The target is a bacterial DUF1638 domain-containing protein, possibly just one domain of it: MLRLKVIACDVLRREISYLSSRSPCYVDTTFLPQGLHENPDKLRAFLAEEIEKANGSFPYQLFEKKISYDYIILAYGLCDNSIVGLKSLNIPLAVPKAHDCITMILGSKERYTELFNEYPGTFWYSRGWIERSLQPGKERYEITYKSYVDKYGDDNAEYLMEMEQGWFKSYNRAFFINWECLGNSDFYRSFTKESADYLKWNFSEEQGSPSLLEKMLKGEFNESEVLIVPPGKAIAPSFDTEIIRQE

The starting binder is a nanobody: DVQLVESGGGLVNPGGSLRLSCAASGRISPRTITGWFRQAPGKEREFVVAINGLGNTVDAVSLEGRFTISRDNAKNTVYLQINSLRPEDTAVYYCASREIPLSLKSEDNVPEFYWGQGTLVTVSS

Predicted structure:
């Protein structure tokens, strides 16, 4: 039985928890707060710390036997080079060949590229993004507006909100990536449709594929989809269709 | 963290023009909003004009288009061109900047503006 340590963004909580419960492997997961990818240096530091902890010990010792994880799974994409330079001292890393979390939810870097090219101006929605952040929409508008009124007064708030809305005009599509197996899809679909209507954006939905993450959480590392980084080696960008390499 | 340094304030005659500068340190992205506020003696600080990293602008309607904002990305500097100056335009002008997050974490995490020190514009009466 493989022992896997998963380090993932909290926006993947539902997807990873579902797949972990169905894995034949021993799976421990640490979720990091969403939004860290907006600061690559900070994300890299958090990931390095969790990798070091996983190298230190398995959380439960069985008698006098020393037990360690067999792999550390970094459920992160390249994320603006946030993962570049990460290495593990003793335990190999398994890293999906993906640009970001959206690629992992879709389950295909090829499908991500098709959608990105077909629908420029897409804002992505998923269960985790909806639950763990204020996505563009009515609620976000109201909370931001209230904050501006409280801090700057009614008149100033109106101008600040107009500037905020101007930023969203660079987008024109709310795109829901669904995993039907997670249940309650109508809630998240309706949320995304309501956001699109409010922002005067188009609505789209795609069924994501759990296949990539499922295989990783089973310890099944296909070379075309997953990079294995041996102890002491570092993650690097490959600047091709492989996205990342080890060096 | 962003540092903002305003310059270009001074004494001007009514009907004159003035150009203020706001030099920023730190990263500029399409989500970066930089703008100008002003505060006359005994008054609340009021919005004047703002620009984002894409060049979209918003200006206060009451100022009748006399205030124009522009950005020089190579110098990481935002300018405020003030035309047809009036005595009521006398104020301390503040540069302010923030980045719009892709997603907010909670209602209490709406980012605050970083503020410059201000530059005084005096229009003689």
């Amino acid at each position: 039985m493989l022992r896997l340590k998963v380090i993932a963004c909290d926006v993947l909580r539902r997807e990873i928890s579902y797949l972990s419960s169905r894995s034949p492997c021993y799976v421990d997961t640490t979720f990091l707060p969403q939004g860290l990818h907006e600061n690559p240096d900070k994300l890299r530091a958090f990931l390095a710390e969790e990798i070091e902890k996983a190298n230190g010990s398995f959380p439960y010792q069985l008698f006098e036997k020393k037990i360690s994880y067999d792999y550390i799974i970094l459920a992160y994409g390249l994320c603006d080079n946030s993962i570049v330079g990460l290495k593990s001292l003793n335990i190999p890393l398994a890293v999906p060949k993906a640009h970001d979390c959206i690629t992992m939810i879709l389950g295909s870097k090829e499908r991500y590229t098709e959608l990105f090219n077909e629908y420029p101006g897409t804002f992505w929605y998923s269960r985790g993004w909806i639950e763990r952040s204020l996505q563009p929409g009515k609620e976000r508008y109201e909370i931001t507006y209230k904050s501006y009124v409280d801090k700057y007064g009614d008149d100033n708030a109106e101008y600040l909100m107009e500037m905020e809305q101007g930023w969203f005009k660079s987008y024109n599509r709310a795109f829901f990536i669904n995993w039907e197996c997670l249940g309650n899809s109508d809630f998240y679909r309706s949320f995304t449709k309501e956001s699109a209507d409010y922002l005067k954006w188009n609505f789209s939905e795609e069924q994501g594929s759990p296949s990539l993450l499922e295989k990783m959480l089973k310890g099944e590392f296909n070379e075309s989809e997953v990079l294995i980084v041996p102890p002491g080696k570092a993650i690097a960008p490959s600047f091709d269709t492989e996205i990342i390499r080890q060096e | 963290d962003v540092q903002l340094v305003e310059s270009g304030g001074g004494l001007v005659n009514p009907g004159g023009s003035l150009r203020l500068s706001c030099a920023a340190s730190g990263r500029i992205s399409p989500r970066t909003i930089t703008g100008w506020f002003r505060q006359a003696p005994g008054k609340e600080r009021e919005f004047v004009v703002a620009i984002n990293g894409l060049g979209n602008t918003v200006d206060a309607v009451s100022l009748e288009g006399r205030f124009t904002i522009s950005r020089d990305n190579a110098k990481n500097t935002v300018y405020l061109q003030i035309n047809s100056l009036r005595p009521e335009d006398t104020a301390v002008y503040y540069c302010a900047s923030r980045e719009i997050p892709l997603s907010l974490k909670s209602e209490d995490n709406v980012p605050e503006f970083y503020w410059g020190q201000g530059t005084l514009v005096t229009v003689s009466s």

The site is mostly helical. The target offers nonpolar surface at Tyr148, Tyr152, Tyr159, Leu160, Met163 and Trp167, charges such as Glu38, Glu139 and Lys151, and a loop around Leu134. The nanobody meets it with its three binding loops, chiefly CDR3, and part of its framework. Numbering runs sequentially along each chain, not by an antibody scheme. All structures and effects on binding here are computed, so they are plausible estimates rather than measurements.

## Round 1: positions 58, 100 and 105

The binder's edits are Val58 to Tyr in CDR2, and Ile100 to Tyr and Lys105 to His in CDR3. On the target, the valine touches Tyr159, Glu162 and Met163, the isoleucine Glu164 and Trp167, and the lysine Gln34.

The modelled interaction gets much weaker. No reliable binding pose emerges, perhaps because the bulky tyrosines crowd the interface.

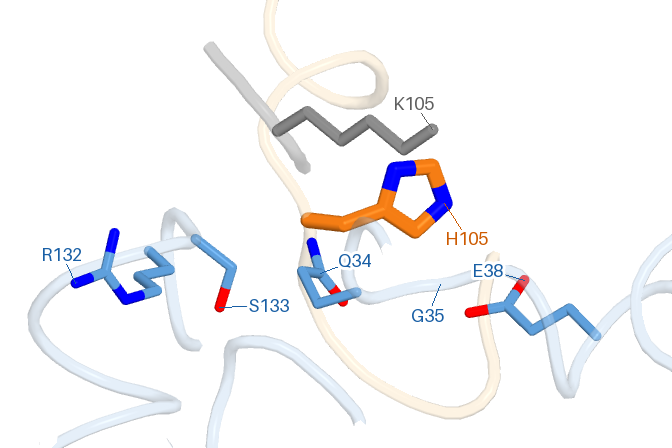
Lys105 to His, overlaid on the earlier pose near target Gln34 and Arg132, with the old side chain gray, the new one orange and target residues blue. In every panel, a dashed line is a polar contact in that particular model; some don't hold up in repeat predictions, and the text doesn't count them.

## Round 2: position 113

Phe113 to Ile replaces a CDR3 ring that rests against target Tyr152 and Leu160.

This alone makes the modelled interaction far weaker, and the binder cannot be placed with confidence. Isoleucine is also hydrophobic, but its shorter, beta-branched side chain probably cannot fill the same space.

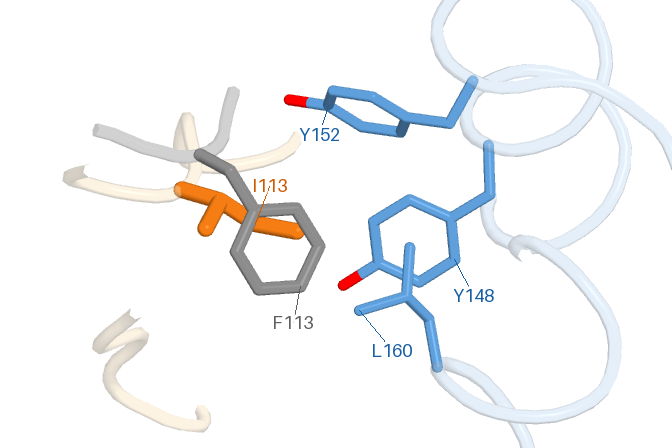
Phe113 to Ile beside target Tyr148, Tyr152 and Leu160.

## Round 3: positions 58, 107 and 112

Val58 to Ala trims the side chain lying on target Tyr159, Glu162 and Met163. In CDR3, Glu107 to Asp shortens a residue touching target Ile143, and Glu112 to Asp shortens the salt-bridge partner of target Lys151.

The modelled interaction weakens. The salt bridge survives, but Ala58 loses target Tyr159 and Asp107 has no steady partner. These losses may outweigh new packing elsewhere.

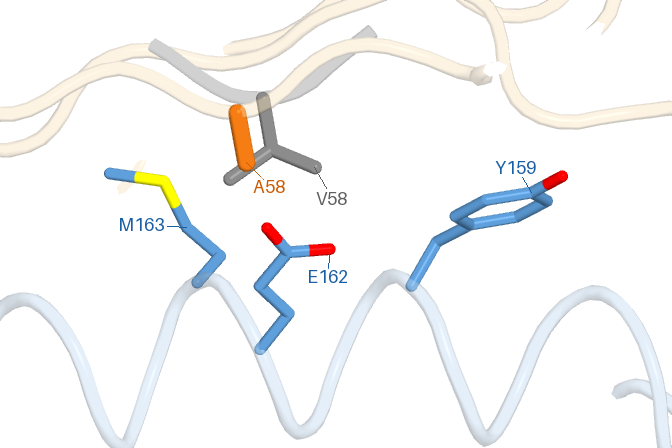
Val58 to Ala beside target Tyr159, Glu162 and Met163.

## Round 4: positions 51, 100, 103 and 112

Ile51 to Val in CDR2 and Ser103 to Ile in CDR3 alter residues that only graze the target. Ile100 to Val shrinks the side chain on target Glu164 and Trp167, and Glu112 to Leu replaces the acid paired with target Lys151.

The result is a weaker modelled interaction. Val100 keeps both partners, and Ile103 settles against target Gln34, Gly35, Trp129 and Ser133. Leu112 still touches the lysine but cannot form a salt bridge, a plausible cost.

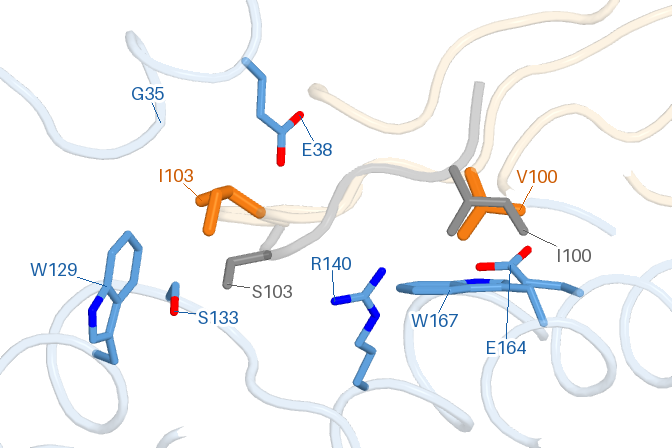
Ser103 to Ile and Ile100 to Val near target Trp129, Ser133, Glu164 and Trp167.

## Round 5: positions 58, 107 and 112

Val58 to Thr puts a hydroxyl beside target Tyr159 and Met163. Glu107 to Lys reverses a charge next to target Ile143, and Glu112 to Val replaces the partner of target Lys151.

The modelled interaction weakens sharply, leaving no trustworthy pose. Added polarity on a nonpolar patch and the removal of both acids could each contribute.

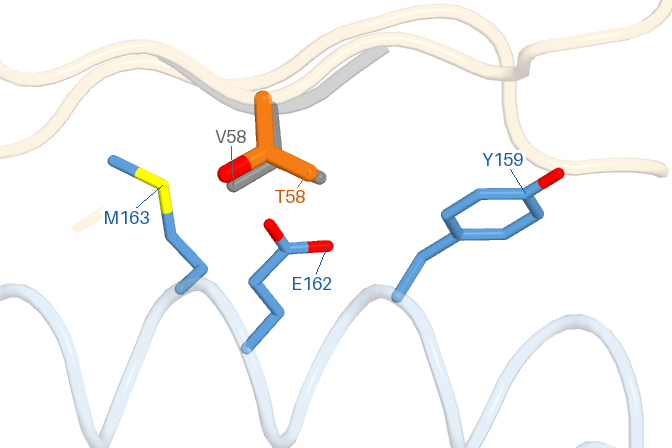
Val58 to Thr beside target Tyr159, Glu162 and Met163.

## Round 6: positions 50, 100 and 101

The edits are Ala50 to Gln in CDR2, Ile100 to Asn and Pro101 to Ser. The alanine skims target Met163, the isoleucine lies on target Glu164 and Trp167, and the proline's backbone hydrogen-bonds to target Arg140.

The modelled interaction gets weaker. Gln50 gains a hydrogen bond to the backbone of target Tyr159, and Ser101 to target Glu38. However, Asn100 loses target Glu164, binder Phe37 leaves target Leu160, and binder Val110 loses its bond to target Lys151. New hydrogen bonds must repay the cost of shedding water, so they may not offset lost packing.

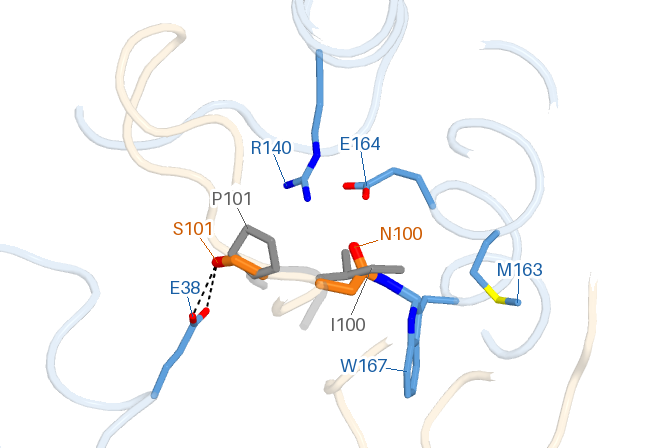
Ile100 to Asn and Pro101 to Ser near target Glu38, Arg140 and Trp167.

## Round 7: position 113

Phe113 to Arg swaps the ring on target Tyr152 and Leu160 for a long, positive side chain.

A far weaker modelled interaction follows, with no dependable pose. Arginine has reach, but its charge probably suits this nonpolar spot poorly.

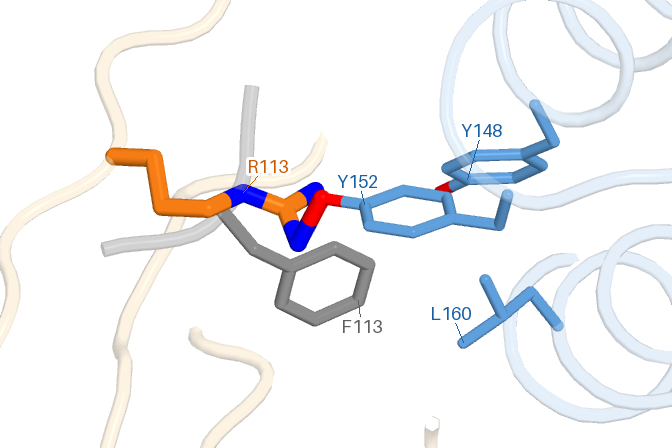
Phe113 to Arg beside target Tyr148, Tyr152 and Leu160.

## Round 8: positions 50, 52, 102 and 106

Ala50 to Glu and Asn52 to Ile change CDR2 beside target Met163. Leu102 to Trp enlarges a CDR3 residue lying against target Phe123 and Trp167, and Ser106 to Gly removes a side chain near target Leu134.

The modelled interaction becomes much weaker, and the pose is uncertain. Tryptophan may be too large here, though no single edit can be blamed.

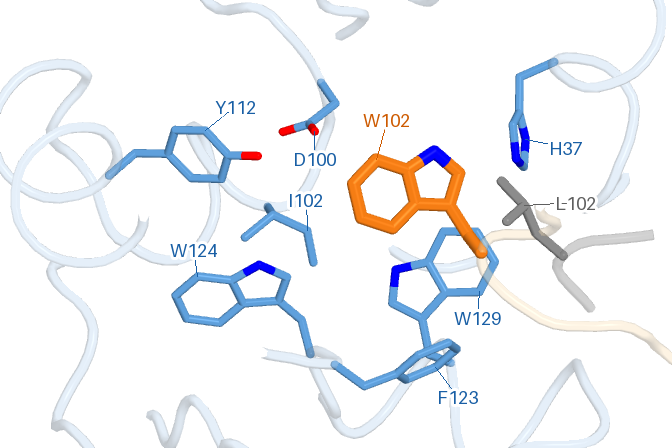
Leu102 to Trp among target His37, Phe123, Trp124 and Trp129.

## Round 9: position 98

Arg98 to Leu replaces a CDR3 residue that hydrogen-bonds to target Tyr148 and forms a salt bridge with target Glu164.

The modelled interaction gets stronger, making this the best design so far. Leu98 packs against target Tyr148, as binder Val110 now does, and the backbone of binder Phe113 bonds to target Tyr152. Nonpolar packing seems worth more here than a salt bridge, perhaps because partly burying arginine is costly.

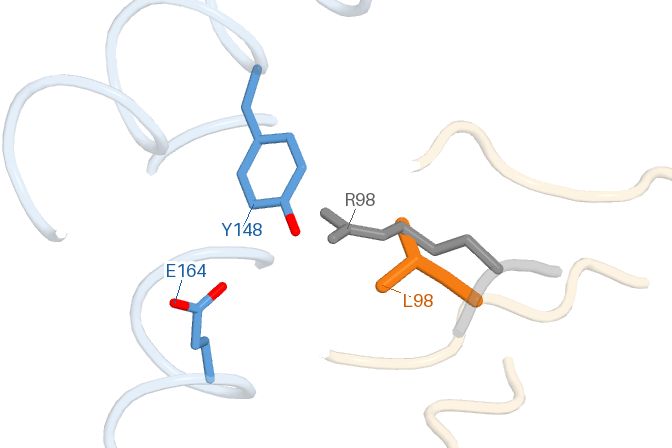
Arg98 to Leu beside target Tyr148 and Glu164.

## Round 10: positions 52, 104 and 112

With Leu98 in place, the edits are Asn52 to Asp, Leu104 to Pro and Glu112 to Asp. On the target, the asparagine touches Met163, the leucine touches Arg140 and bonds backbone to backbone with Leu134, and the glutamate pairs with Lys151.

The modelled interaction is essentially unchanged, so these edits are not kept. All those contacts persist. Gains elsewhere in CDR3 may balance the framework's lost bonds to target Asn156.

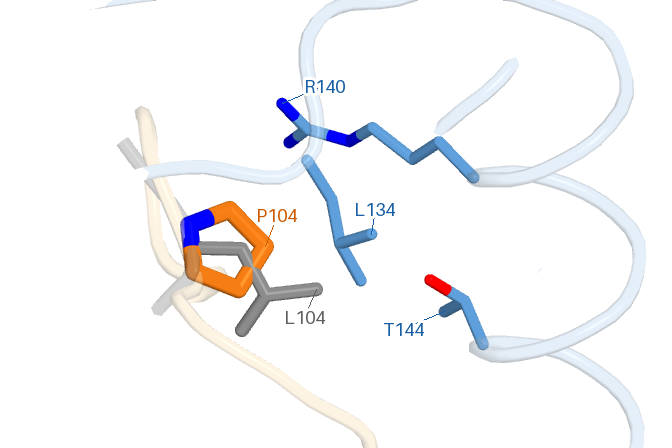
Leu104 to Pro beside target Leu134, Arg140 and Thr144.

## Round 11: positions 100, 106, 110 and 113

CDR3 receives Ile100 to Leu, Ser106 to Gly, Val110 to Pro and Phe113 to Thr. On the target, the isoleucine meets Glu164 and Trp167, the serine grazes Leu134, the valine lies along the helix from Thr144 to Lys151, and the phenylalanine covers Tyr152 and Leu160.

The modelled interaction is much weaker, with no convincing pose. Short, branched threonine may repeat the problem of round 2, although the other edits could also distort the loop.

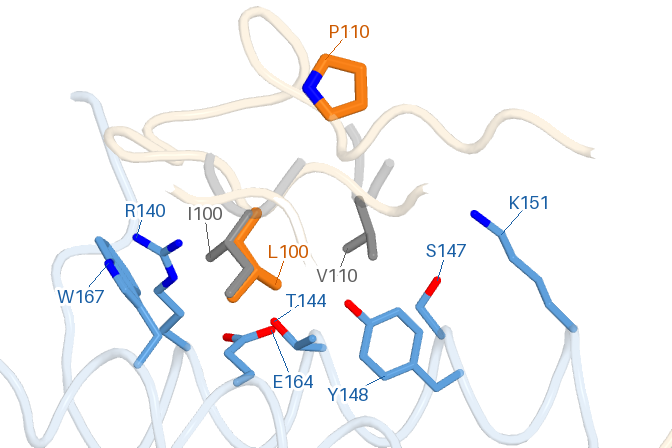
Val110 to Pro and Ile100 to Leu, overlaid on the earlier pose near target Tyr148, Lys151 and Trp167.

## Round 12: positions 105, 106 and 107

Lys105 to Ser and Ser106 to Arg alter residues that only brush the target around Leu134. Glu107 to Asp shortens the acid on target Ile143.

The modelled interaction strengthens, and all three edits join Leu98. Arg106 hydrogen-bonds to the target backbone from Ile130 to Ser133 and forms a salt bridge with target Glu139. Asp107 pairs with target Arg132, and Ser105 touches target Gln34. The arginine's network is a likely contributor, since its charged tip suits backbone carbonyls, but its effect is not isolated.

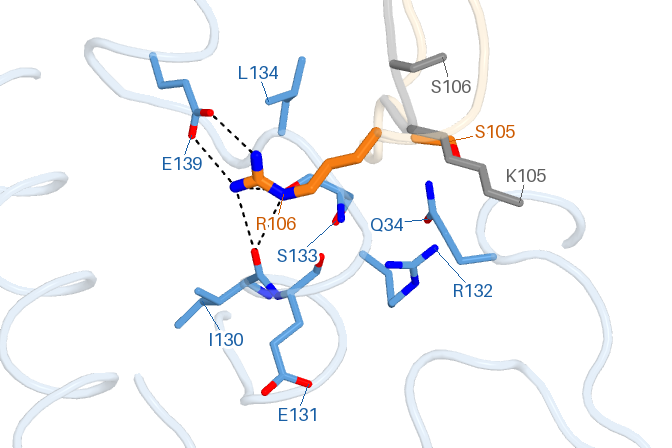
Ser106 to Arg and Lys105 to Ser near target Gln34, Ile130 to Leu134, and Glu139.

## Round 13: positions 30, 112 and 113

Pro30 to Asp changes a CDR1 residue at the edge of target Trp167. Glu112 to Asp shortens the partner of target Lys151, and Phe113 to Met replaces the ring on target Tyr152 and Leu160.

The modelled interaction gets stronger, and these edits carry forward. Asp112 keeps the salt bridge, and Met113 keeps the ring's contacts, probably because it is long, unbranched and nonpolar. Binder Ile100 regains a contact with target Trp167 lost in round 12, but otherwise the contacts do little to explain the gain.

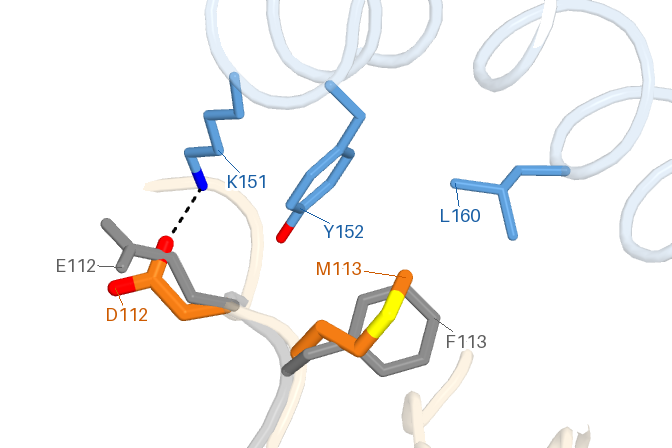
Phe113 to Met and Glu112 to Asp beside target Lys151, Tyr152 and Leu160.

## Round 14: positions 52, 100, 104 and 105

The edits are Asn52 to Gly, Ile100 to Val, Leu104 to Asp and Ser105 to Lys. On the target, the asparagine now only grazes Met163 and Trp167, the isoleucine meets Glu164 and Trp167, the leucine holds Leu134, and the serine touches Gln34.

Against the best design so far, the modelled interaction is weaker. Asp104 bonds to target Gln34 but gives up both the packing and the backbone bond with target Leu134, suggesting that a charge fits poorly there.

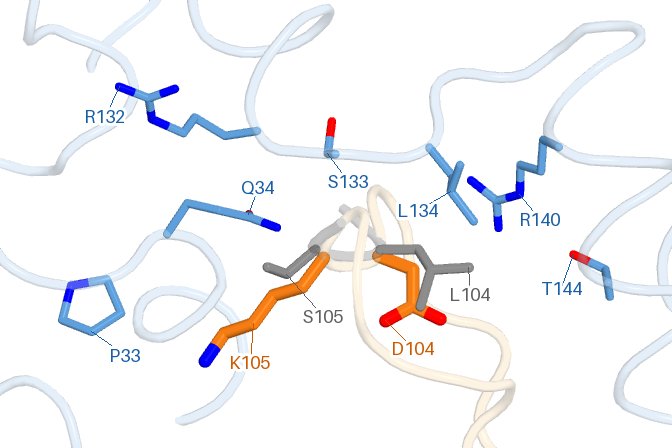
Leu104 to Asp and Ser105 to Lys near target Gln34, Leu134 and Arg140.

## Round 15: positions 29, 102, 104 and 111

Ser29 to Thr changes a CDR1 residue with no steady contact, and Pro111 to Leu one that skims target Lys151 and Tyr152. Leu102 to Met alters the side chain now on target Glu38 and Phe123, and Leu104 to Pro the one on target Leu134.

The modelled interaction grows stronger, and the edits are kept. Met102 reaches target Phe123 and Trp167, Pro104 holds target Leu134 while adding target Arg140, and the Leu111 backbone bonds to target Tyr152. CDR3 may sit more snugly, though the credit cannot be divided.

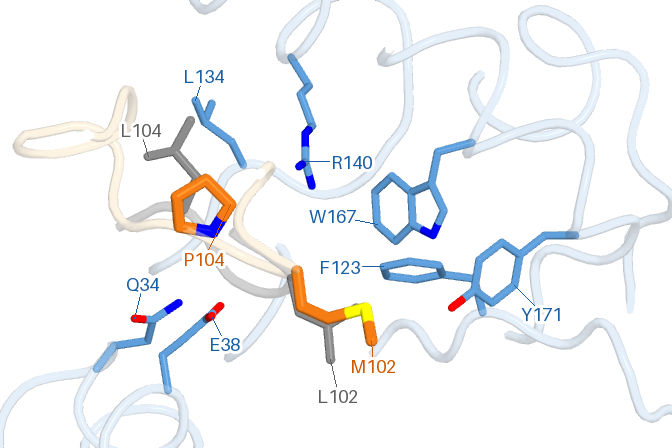
Leu102 to Met and Leu104 to Pro near target Phe123, Leu134, Arg140 and Trp167.

## What this target wants

The best design overall combines rounds 9, 12, 13 and 15, and its modelled interaction is far stronger than the starting one: DVQLVESGGGLVNPGGSLRLSCAASGRITDRTITGWFRQAPGKEREFVVAINGLGNTVDAVSLEGRFTISRDNAKNTVYLQINSLRPEDTAVYYCASLEIPMSPSRDDNVLDMYWGQGTLVTVSS

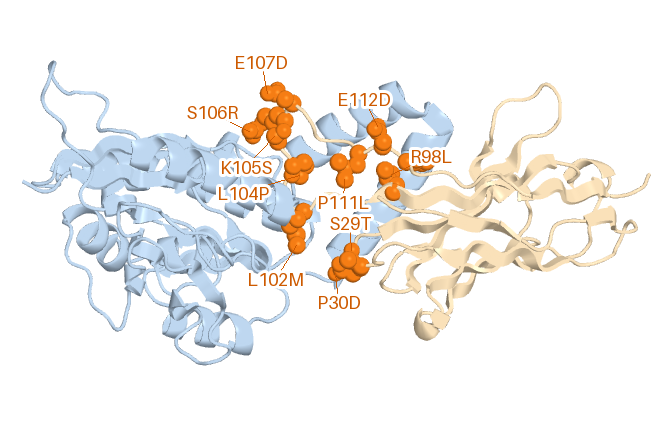
The whole final complex, with the target pale blue, the binder pale orange and side chains that differ from the start as orange spheres.

The predictions favor an interface carried by CDR3, with nonpolar side chains of the right shape: Leu98 on target Tyr148 and Leu160, Ile100 and Met102 on target Trp167, proline or leucine at 104 on target Leu134, and methionine or phenylalanine at 113 on target Tyr152 and Leu160. In CDR2, Val58 covers target Tyr159 and Met163. Around this packing, they favor Arg106 reaching the target's backbone and Glu139, and an acid at 112 facing target Lys151.

They argue most directly against isoleucine or arginine at binder position 113, and for leucine over arginine at 98. Replacing Val58 or Ile100, removing the acid at 112, or placing tryptophan at 102 or aspartate at 104 also accompanies weaker predicted binding, but those warnings are less certain because each comes from combined edits.